# Shaping a minibinder against an Aspergillus LRAT domain-containing protein

A proline sits in a loop on the target's surface, with an aspartate on one side, a leucine on the other and a pair of tyrosines just beyond. That loop belongs to an LRAT domain-containing protein from Aspergillus, and it was part of the site covered by a 68-residue minibinder.

Target sequence: MSHKLFILVYRGDPLDYSEYRHTALYVQFESKERSVLHIIGTQGLFRYVEYVGADPMELGDLVRVVPVTDLSGSGEDDEEAIRETVARTPVRNGHLDLEWNCQHWVGDALGRLVERGWVTQDERAAAIDKMTDACLEARDDQYVAT

Starting binder: MSFFERPKEYYFRLINIYLKKGNPEKAVEIFDEYLEDDLNPEEVDVLRGLFSHYGVLTPELRKKLERR

The two are predicted to dock like this:
Amino acid sequence: MSHKLFILVYRGDPLDYSEYRHTALYVQFESKERSVLHIIGTQGLFRYVEYVGADPMELGDLVRVVPVTDLSGSGEDDEEAIRETVARTPVRNGHLDLEWNCQHWVGDALGRLVERGWVTQDERAAAIDKMTDACLEARDDQYVAT
Amino acid sequence: MSFFERPKEYYFRLINIYLKKGNPEKAVEIFDEYLEDDLNPEEVDVLRGLFSHYGVLTPELRKKLERR
């Protein structure tokens, strides 16, 4: 079989602005282990974390699951390479990058998986479009007067 | 709930929201009420950057941030 890759999209916090919708990679490994791979924190203070064995429904207010692809590979030998590739995705904490967030990080991580041949560029582009659509469903204008 | 490492990061985002909306007075109120006495150097740098980016880093606010 293969490893299965998804993007998770969660409702934003403290307010549900589109740029505050939280995104993560979710992998169901061939070994039956599942992991959520993402950055947590806020602008200037992000860090990478893997939640091993996590149930995506229990981490937050999950609003969308975006299928990306079945990752190429066989068995557990690819599992560690996938983890390492994602985990080494750069995290930008410069104060001039206040617009950079977890959504950009997910896009960057998918780009690294494309470079490794596990995801096609078309699959990445389609997944990012759907992730972006889910984030833009947030109604930023509801907070204008507050 | 919580894709923050620390609860105070919630207030950093709230400050950023009010600064983007052009309400620096509310942003400073949140800082004064919840954050002024509970910051490490990295967090001070982030807040200084936020207030400076939006052009609202007054000498008074700078002193508060440099206090520790």
């Amino acid at each position: 079989m293969s490893h299965k890759l998804f993007i998770l999209v969660y409702r934003g916090d403290p307010l549900d602005y589109s740029e505050y919708r939280h995104t993560a990679l979710y992998v169901q490994f061939e070994s039956k282990e599942r992991s959520v791979l993402h950055i947590i924190g806020t602008q200037g203070l992000f860090r990478y974390v893997e939640y091993v064995g996590a149930d995506p429904m229990e981490l937050g207010d999950l609003v969308r699951v975006v299928p990306v692809t079945d990752l190429s590979g066989s068995g557990e030998d690819d599992e560690e390479a996938i983890r390492e590739t994602v985990a080494r995705t750069p995290v930008r904490n410069g104060h001039l990058d206040l617009e950079w967030n977890c959504q950009h990080w997910v896009g960057d991580a998918l780009g690294r998986l494309v470079e490794r041949g596990w995801v096609t560029q078309d699959e990445r582009a389609a997944a990012i479009d759907k992730m972006t659509d889910a984030c833009l469903e947030a109604r930023d204008d509801q907070y204008v007067a507050t | 709930m919580s894709f923050f490492e620390r609860p105070k990061e919630y207030y950093f985002r709230l400050i950023n929201i009010y600064l983007k909306k052009g309400n620096p007075e509310k942003a400073v109120e949140i800082f004064d009420e919840y954050l002024e006495d509970d910051l490490n150097p990295e967090e001070v740098d982030v807040l200084r950057g936020l207030f400076s980016h939006y052009g609202v880093l007054t000498p008074e606010l700078r002193k508060k941030l440099e206090r520790r």

Every structure here was modelled, so each effect on binding is a prediction and not a measurement.

Let's get our bearings. In the binder's opening loop, F3 lay against the target's Y10, H22, H38, L59 and G60, while E5 formed a salt bridge with target R47. The binder's first helix ran past the proline, target P14, and reached target Y20 and T42. Its third helix touched target G44, L45 and L98. Each new design was built on the running best, initially this starting binder.

## Y10F+K20D

With Y10F+K20D, predicted binding came out stronger than for the starting binder. In the first helix, position 10 shed its hydroxyl and stayed against target P14. Position 20 gave up a salt bridge with target E19, and the new aspartate packed against and hydrogen-bonded to target Y20. Elsewhere, binder N16 gained a hydrogen bond to target Q43, while binder R13 let go of target D13 and P14.

Notice that the design now held like charges close together. Perhaps the new contacts outweighed that cost, though we can't divide the credit between the swaps. Both were carried forward.

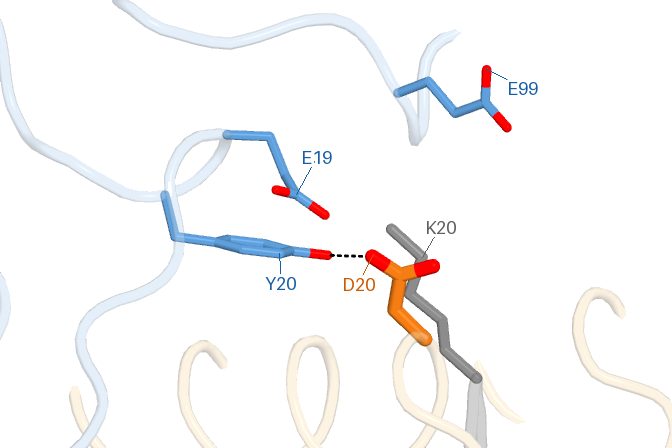
K20D near target E19, Y20 and E99, with the old side chain in gray, the new one in orange and target residues in blue. Each close-up shows one of several predicted models, with close polar atoms joined by dashes; the text goes by what most predictions agree on, which may be fewer bonds.

## E9S+L14R

The binder with E9S+L14R was predicted to fall far short of the running best. Binder L14 had rested on target P14 and L15. Arginine kept the proline and made a salt bridge with target D13, but lost the leucine. Binder position 9, which had only grazed target G41 and T42, now met I40. The pose shifted, and binder S2 lost its hydrogen bonds to target Y51 and L59. A new salt bridge apparently couldn't pay for that rearrangement.

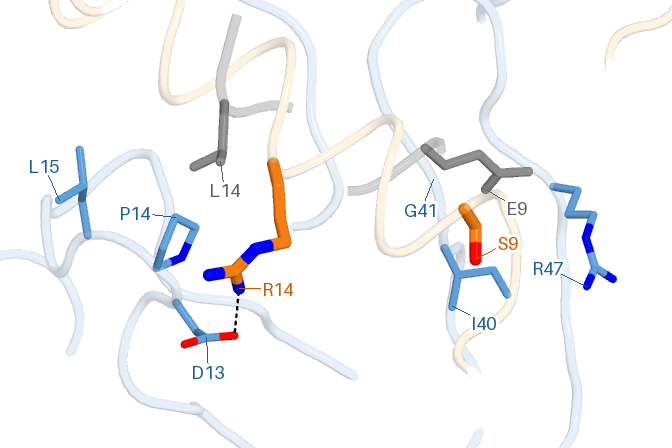
L14R and E9S among target D13, P14, L15, I40, G41 and R47.

## L14A+N16D

When L14A+N16D was introduced, modelled binding weakened sharply. No reliable pose emerged, so we can only reason from the old contacts. Alanine would offer much less nonpolar surface to target P14 and L15, and aspartate would put a charge where binder N16 had hydrogen-bonded to target Q43. Either could have hurt.

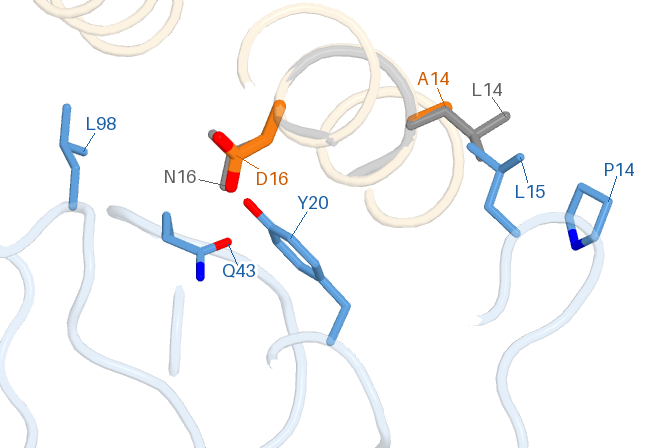
L14A and N16D, laid onto the earlier design's pose, near target P14, L15, Y20 and Q43.

## I17S+K21R

With I17S+K21R, computed binding came out far weaker than for the running best. Binder I17 had nestled among target L15, Y17 and Y20, while binder K21 lay on that Y17 and paired with target E19. Arginine preserved the charge, so a small polar serine in a hydrophobic spot seems the likelier culprit. The pose was too uncertain to check that idea.

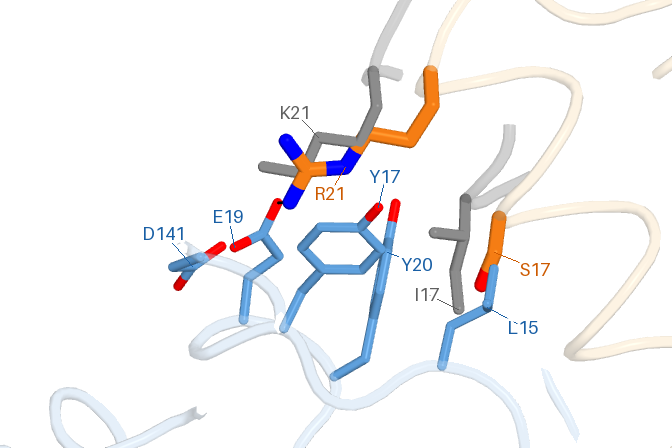
K21R and I17S beside target L15, Y17, E19 and Y20.

## F3L+L14M

The F3L+L14M binder was expected to underperform the running best by a wide margin. Where F3 had sat among the target's rings and made a backbone hydrogen bond to target G41, leucine found no lasting contact. Its neighbour S2 came loose too. Methionine at binder position 14 kept target P14 but lost L15. Leucine is hydrophobic, but this pocket may need a flat ring as well.

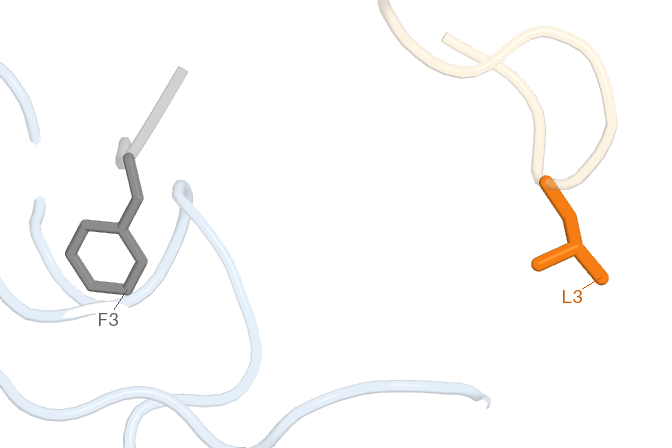
F3L, with the old binder laid onto the new pose and no target residue close enough to be drawn.

## F10Y+K21H

Once F10Y+K21H went in, predicted binding weakened. The restored tyrosine touched target P14, just as phenylalanine had. Histidine stayed on target Y17, but made a hydrogen bond to target E19 in place of the salt bridge. Histidine is mostly neutral, so lost charge pairing is one plausible cost, and the returning hydroxyl could be another.

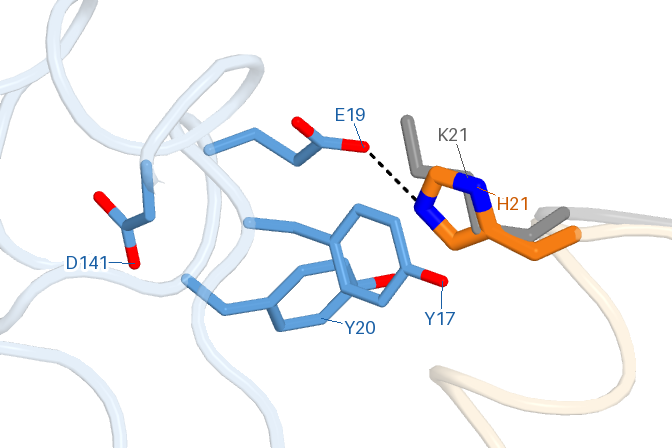
K21H near target Y17, E19, Y20 and D141.

## S2V+K21N

With S2V+K21N, modelled binding ended up far below the running best. Binder S2 had hydrogen-bonded through its backbone to target Y51, and also to the backbone of target L59. Valine has no hydroxyl to offer there, and asparagine at binder position 21 has no charge for target E19. These remain guesses, since the complex had no dependable pose.

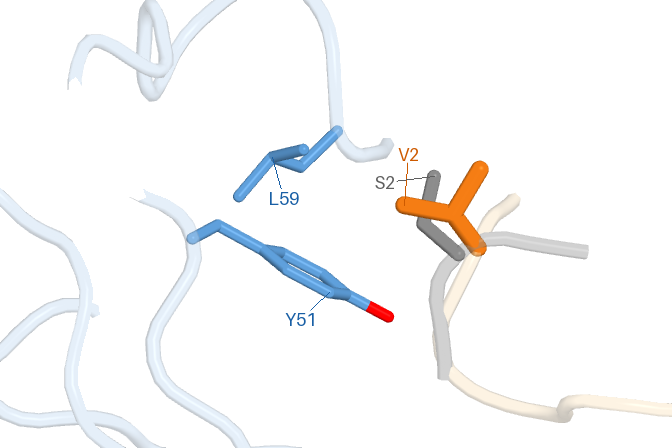
S2V beside target Y51 and L59.

## F3M+D20V

The binder carrying F3M+D20V trailed the running best badly in the prediction. Methionine retained only target L59 from the phenylalanine's pocket, and binder S2 again lost its hold. Valine at binder position 20 still touched target Y20 but couldn't hydrogen-bond to it. Removing the like charge near target E19 evidently wasn't enough to offset these losses.

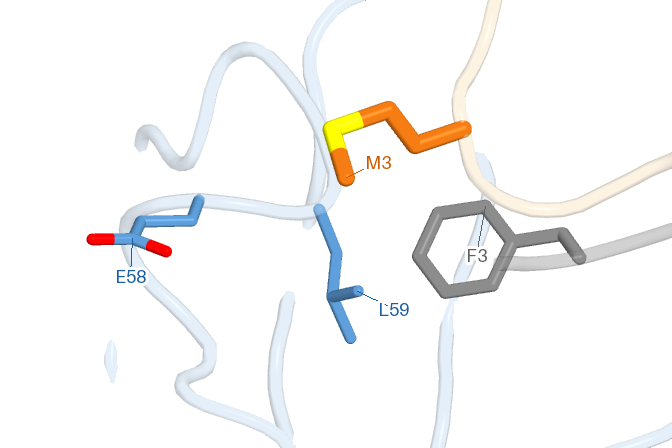
F3M, with the old binder laid onto the new pose, near target E58 and L59.

## I17F+E42Q

When I17F+E42Q was introduced, computed binding fell steeply. Phenylalanine met the same target L15, Y17 and Y20 as isoleucine, and glutamine in the third helix stayed on target L45. Nearby, binder L14 lost target L15, and binder R13 traded its hydrogen bond to target T42 for one to the D13 backbone. The larger ring may have nudged the helix, but the contacts don't readily explain so large a drop.

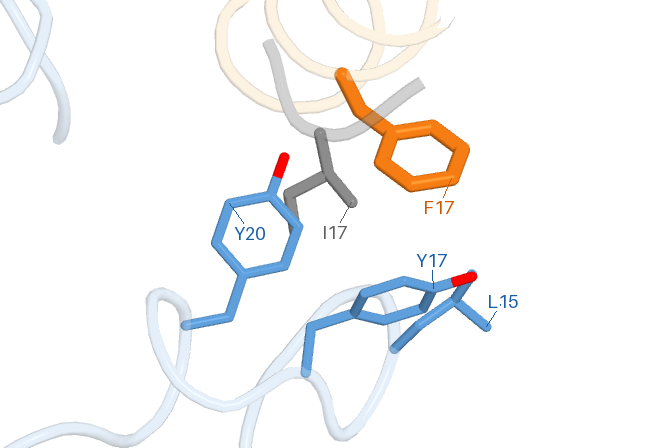
I17F among target L15, Y17 and Y20.

## F3I+R13F

With F3I+R13F, predicted binding came out weaker than for the running best. Isoleucine kept target Y10, H22 and L59 but lost H38, G60 and G41. It took over hydrogen bonding to target Y51 and L59 from binder S2, suggesting that the loop had slid along. Phenylalanine at binder position 13 packed on target Y20 and T42, but lacked arginine's hydrogen bonds to T42 and the G41 backbone.

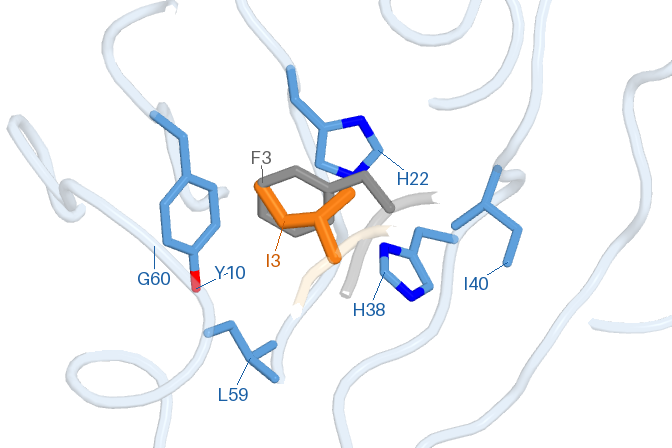
F3I near target Y10, H22, H38, I40, L59 and G60.

## R13Q+D20K

The R13Q+D20K binder was computed to underperform the running best. Glutamine kept the hydrogen bond to target T42, lost the one to G41 and added contact with P14. Lysine made salt bridges with target E19 and E99, which looks attractive on paper. But it gave up target Y20, and binder S2 lost its contacts. Once more, extra charge pairs didn't guarantee a better prediction.

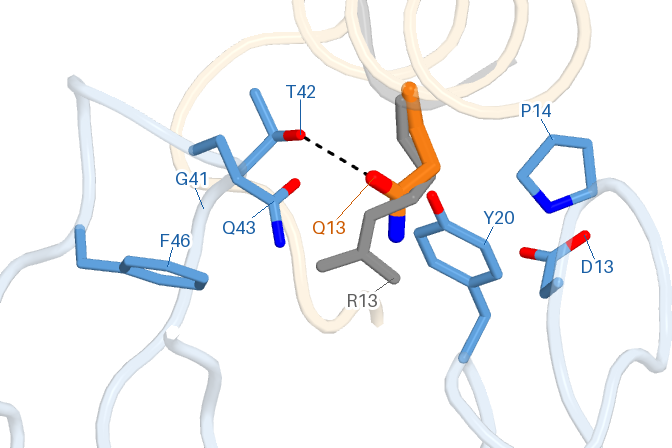
R13Q near target D13, P14, Y20, G41, T42 and Q43.

## S2L+Y18R

Once S2L+Y18R went in, modelled binding declined. Leucine kept the backbone hydrogen bond to target Y51 but lost the serine's contacts with target L59, and binder F3 slipped off target G60. Arginine at binder position 18 touched target L15, as tyrosine had. The visible damage lay in the opening loop, which hints that a small polar residue suited position 2.

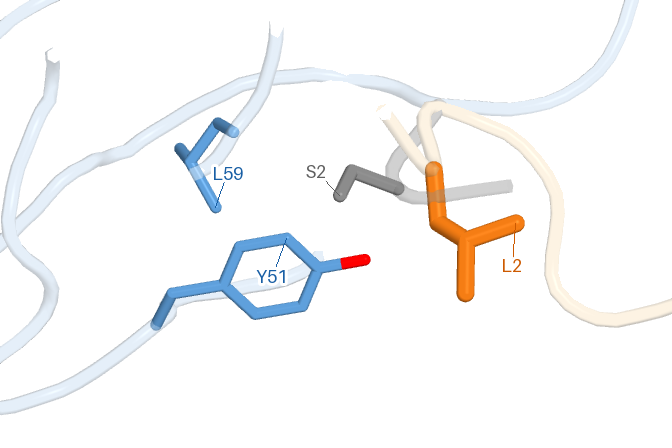
S2L beside target Y51 and L59.

## F4Y+R13E

With F4Y+R13E, expected binding was weaker than for the running best. Binder F4 had rested on target G41, whereas tyrosine merely brushed target Y51. Glutamate at binder position 13 touched target T42 without arginine's hydrogen bonds, as we might expect of a side chain that normally can't donate one. Binder F3 also lost target H38, so both the loop and the helix were disturbed.

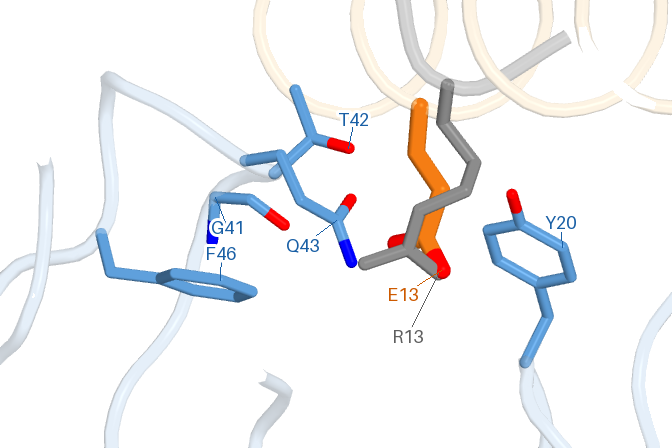
R13E near target Y20, G41, T42, Q43 and F46.

## F4L+I17V

The binder with F4L+I17V was predicted to lag far behind the running best. Leucine lost target G41 and found no stable replacement. Valine kept isoleucine's partners, target L15, Y17 and Y20, although with one carbon fewer it may have filled the space less well. The pose moved, releasing binder S2 and bringing binder R6 into a salt bridge with target D13.

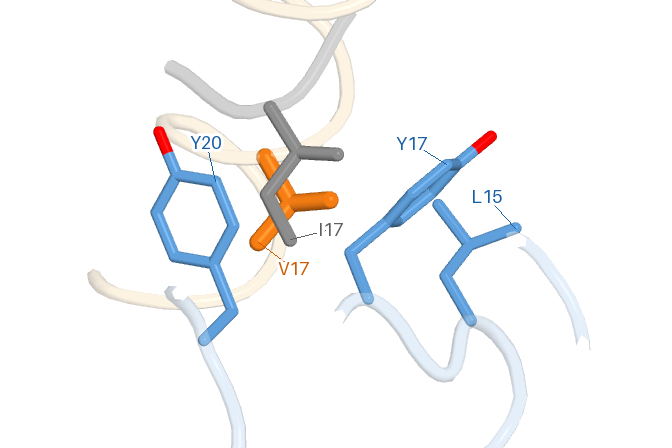
I17V among target L15, Y17 and Y20.

## F12M+N16Q

When F12M+N16Q was introduced, computed binding dropped a long way. In the first helix, methionine kept phenylalanine's contacts with target T42 and L45. The longer glutamine packed on target Y20 and Q43 but lost asparagine's hydrogen bond to Q43, and binder S2 lost its bond to target Y51. Those bonds may have mattered, though the changes look modest for such a fall.

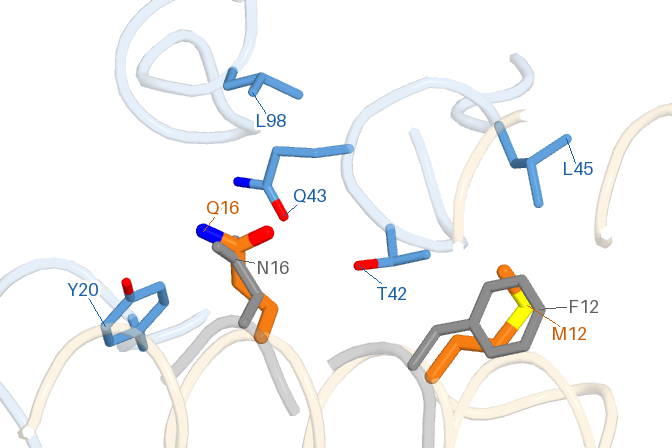
N16Q and F12M near target Y20, T42, Q43, L45 and L98.

## F12Y+H53M

With F12Y+H53M, modelled binding came out much weaker than for the running best. Tyrosine held target T42 but lost L45, while methionine in the third helix touched target L98, just as histidine had. Binder D20 also stopped packing on target Y20. The added hydroxyl may have been awkward, but these contacts leave the size of the loss unexplained.

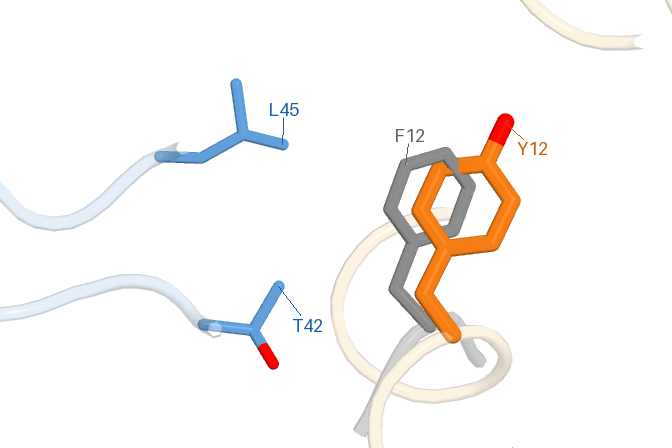
F12Y beside target T42 and L45.

## F3W+N16L

The F3W+N16L binder underperformed the running best in the prediction. Tryptophan preserved all of phenylalanine's contacts, including the backbone bond to target G41, so the pocket seemed able to accept a bigger ring. Leucine at binder position 16 packed on target Y20 and Q43 without the hydrogen bond. That missing bond is the visible suspect, although tryptophan may have carried its own cost.

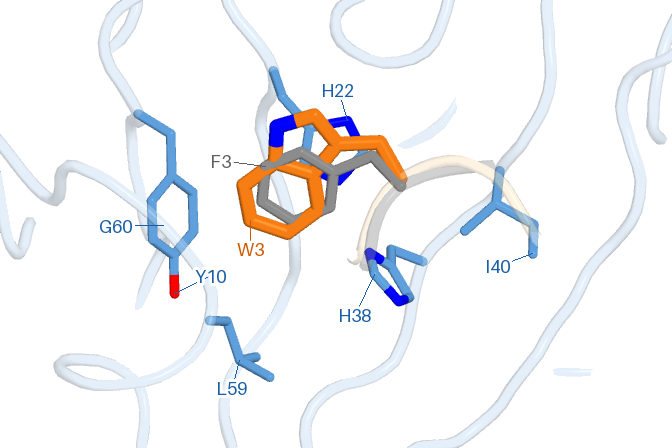
F3W among target Y10, H22, H38, I40, L59 and G60.

## F12I+R13H

Once F12I+R13H went in, predicted binding improved. Isoleucine kept target T42 and let go of L45. Histidine packed on target T42 and preserved the hydrogen bond to it, while giving up arginine's contacts with target Y20 and G41. The rest of the interface held.

So this design advanced while losing contacts. Compact side chains may have fitted around target T42 with less strain, but the contacts don't establish that, and neither swap was tested alone. Both were kept.

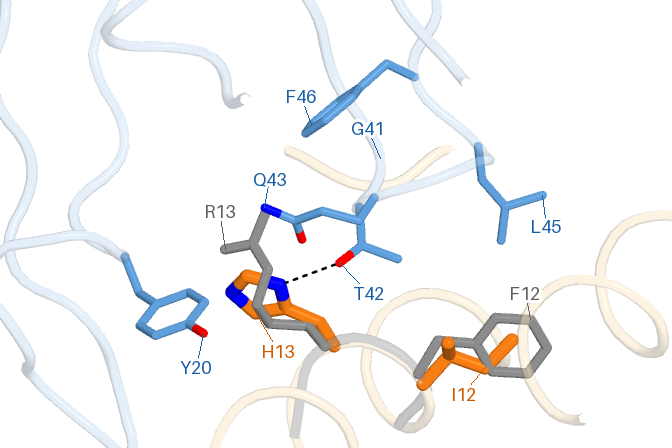
R13H and F12I near target Y20, G41, T42, Q43, L45 and F46.

## The final design

The best design overall carried Y10F+F12I+R13H+K20D, all in the first helix. It had a confidently modelled interface and far stronger predicted binding than the starting binder.

Final binder: MSFFERPKEFYIHLINIYLDKGNPEKAVEIFDEYLEDDLNPEEVDVLRGLFSHYGVLTPELRKKLERR

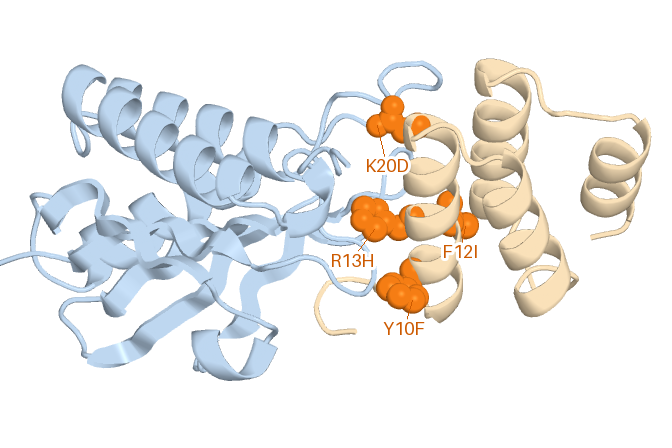
The whole final complex, with the target in pale blue, the binder in pale orange and side chains that differ from the start as orange spheres.

## What this target wants

Because the swaps came in pairs, take these preferences as inferences. The predictions favored an aromatic ring at binder position 3, in the pocket around target Y10, H22 and H38, flanked by serine at 2 and phenylalanine at 4. Many weaker designs loosened this loop, even when their swaps lay elsewhere.

Along the binder's first helix, they favored nonpolar F10 and L14 over target P14, and isoleucine at 17 among target L15, Y17 and Y20. Compact I12 and hydrogen-bonding H13 together suited target T42. The preferred polar partners were binder N16 for target Q43, binder D20 for target Y20, and binder K21 for target E19. The binder's E5 salt bridge with target R47 and its V46 and L50 packing on target L45 and L98 persisted, but those positions were never varied.

The predictions argued against non-aromatic side chains at binder position 3, resizing 17, losing the hydrogen bond at 16 or the charge at 21, and chasing new salt bridges at the expense of existing packing.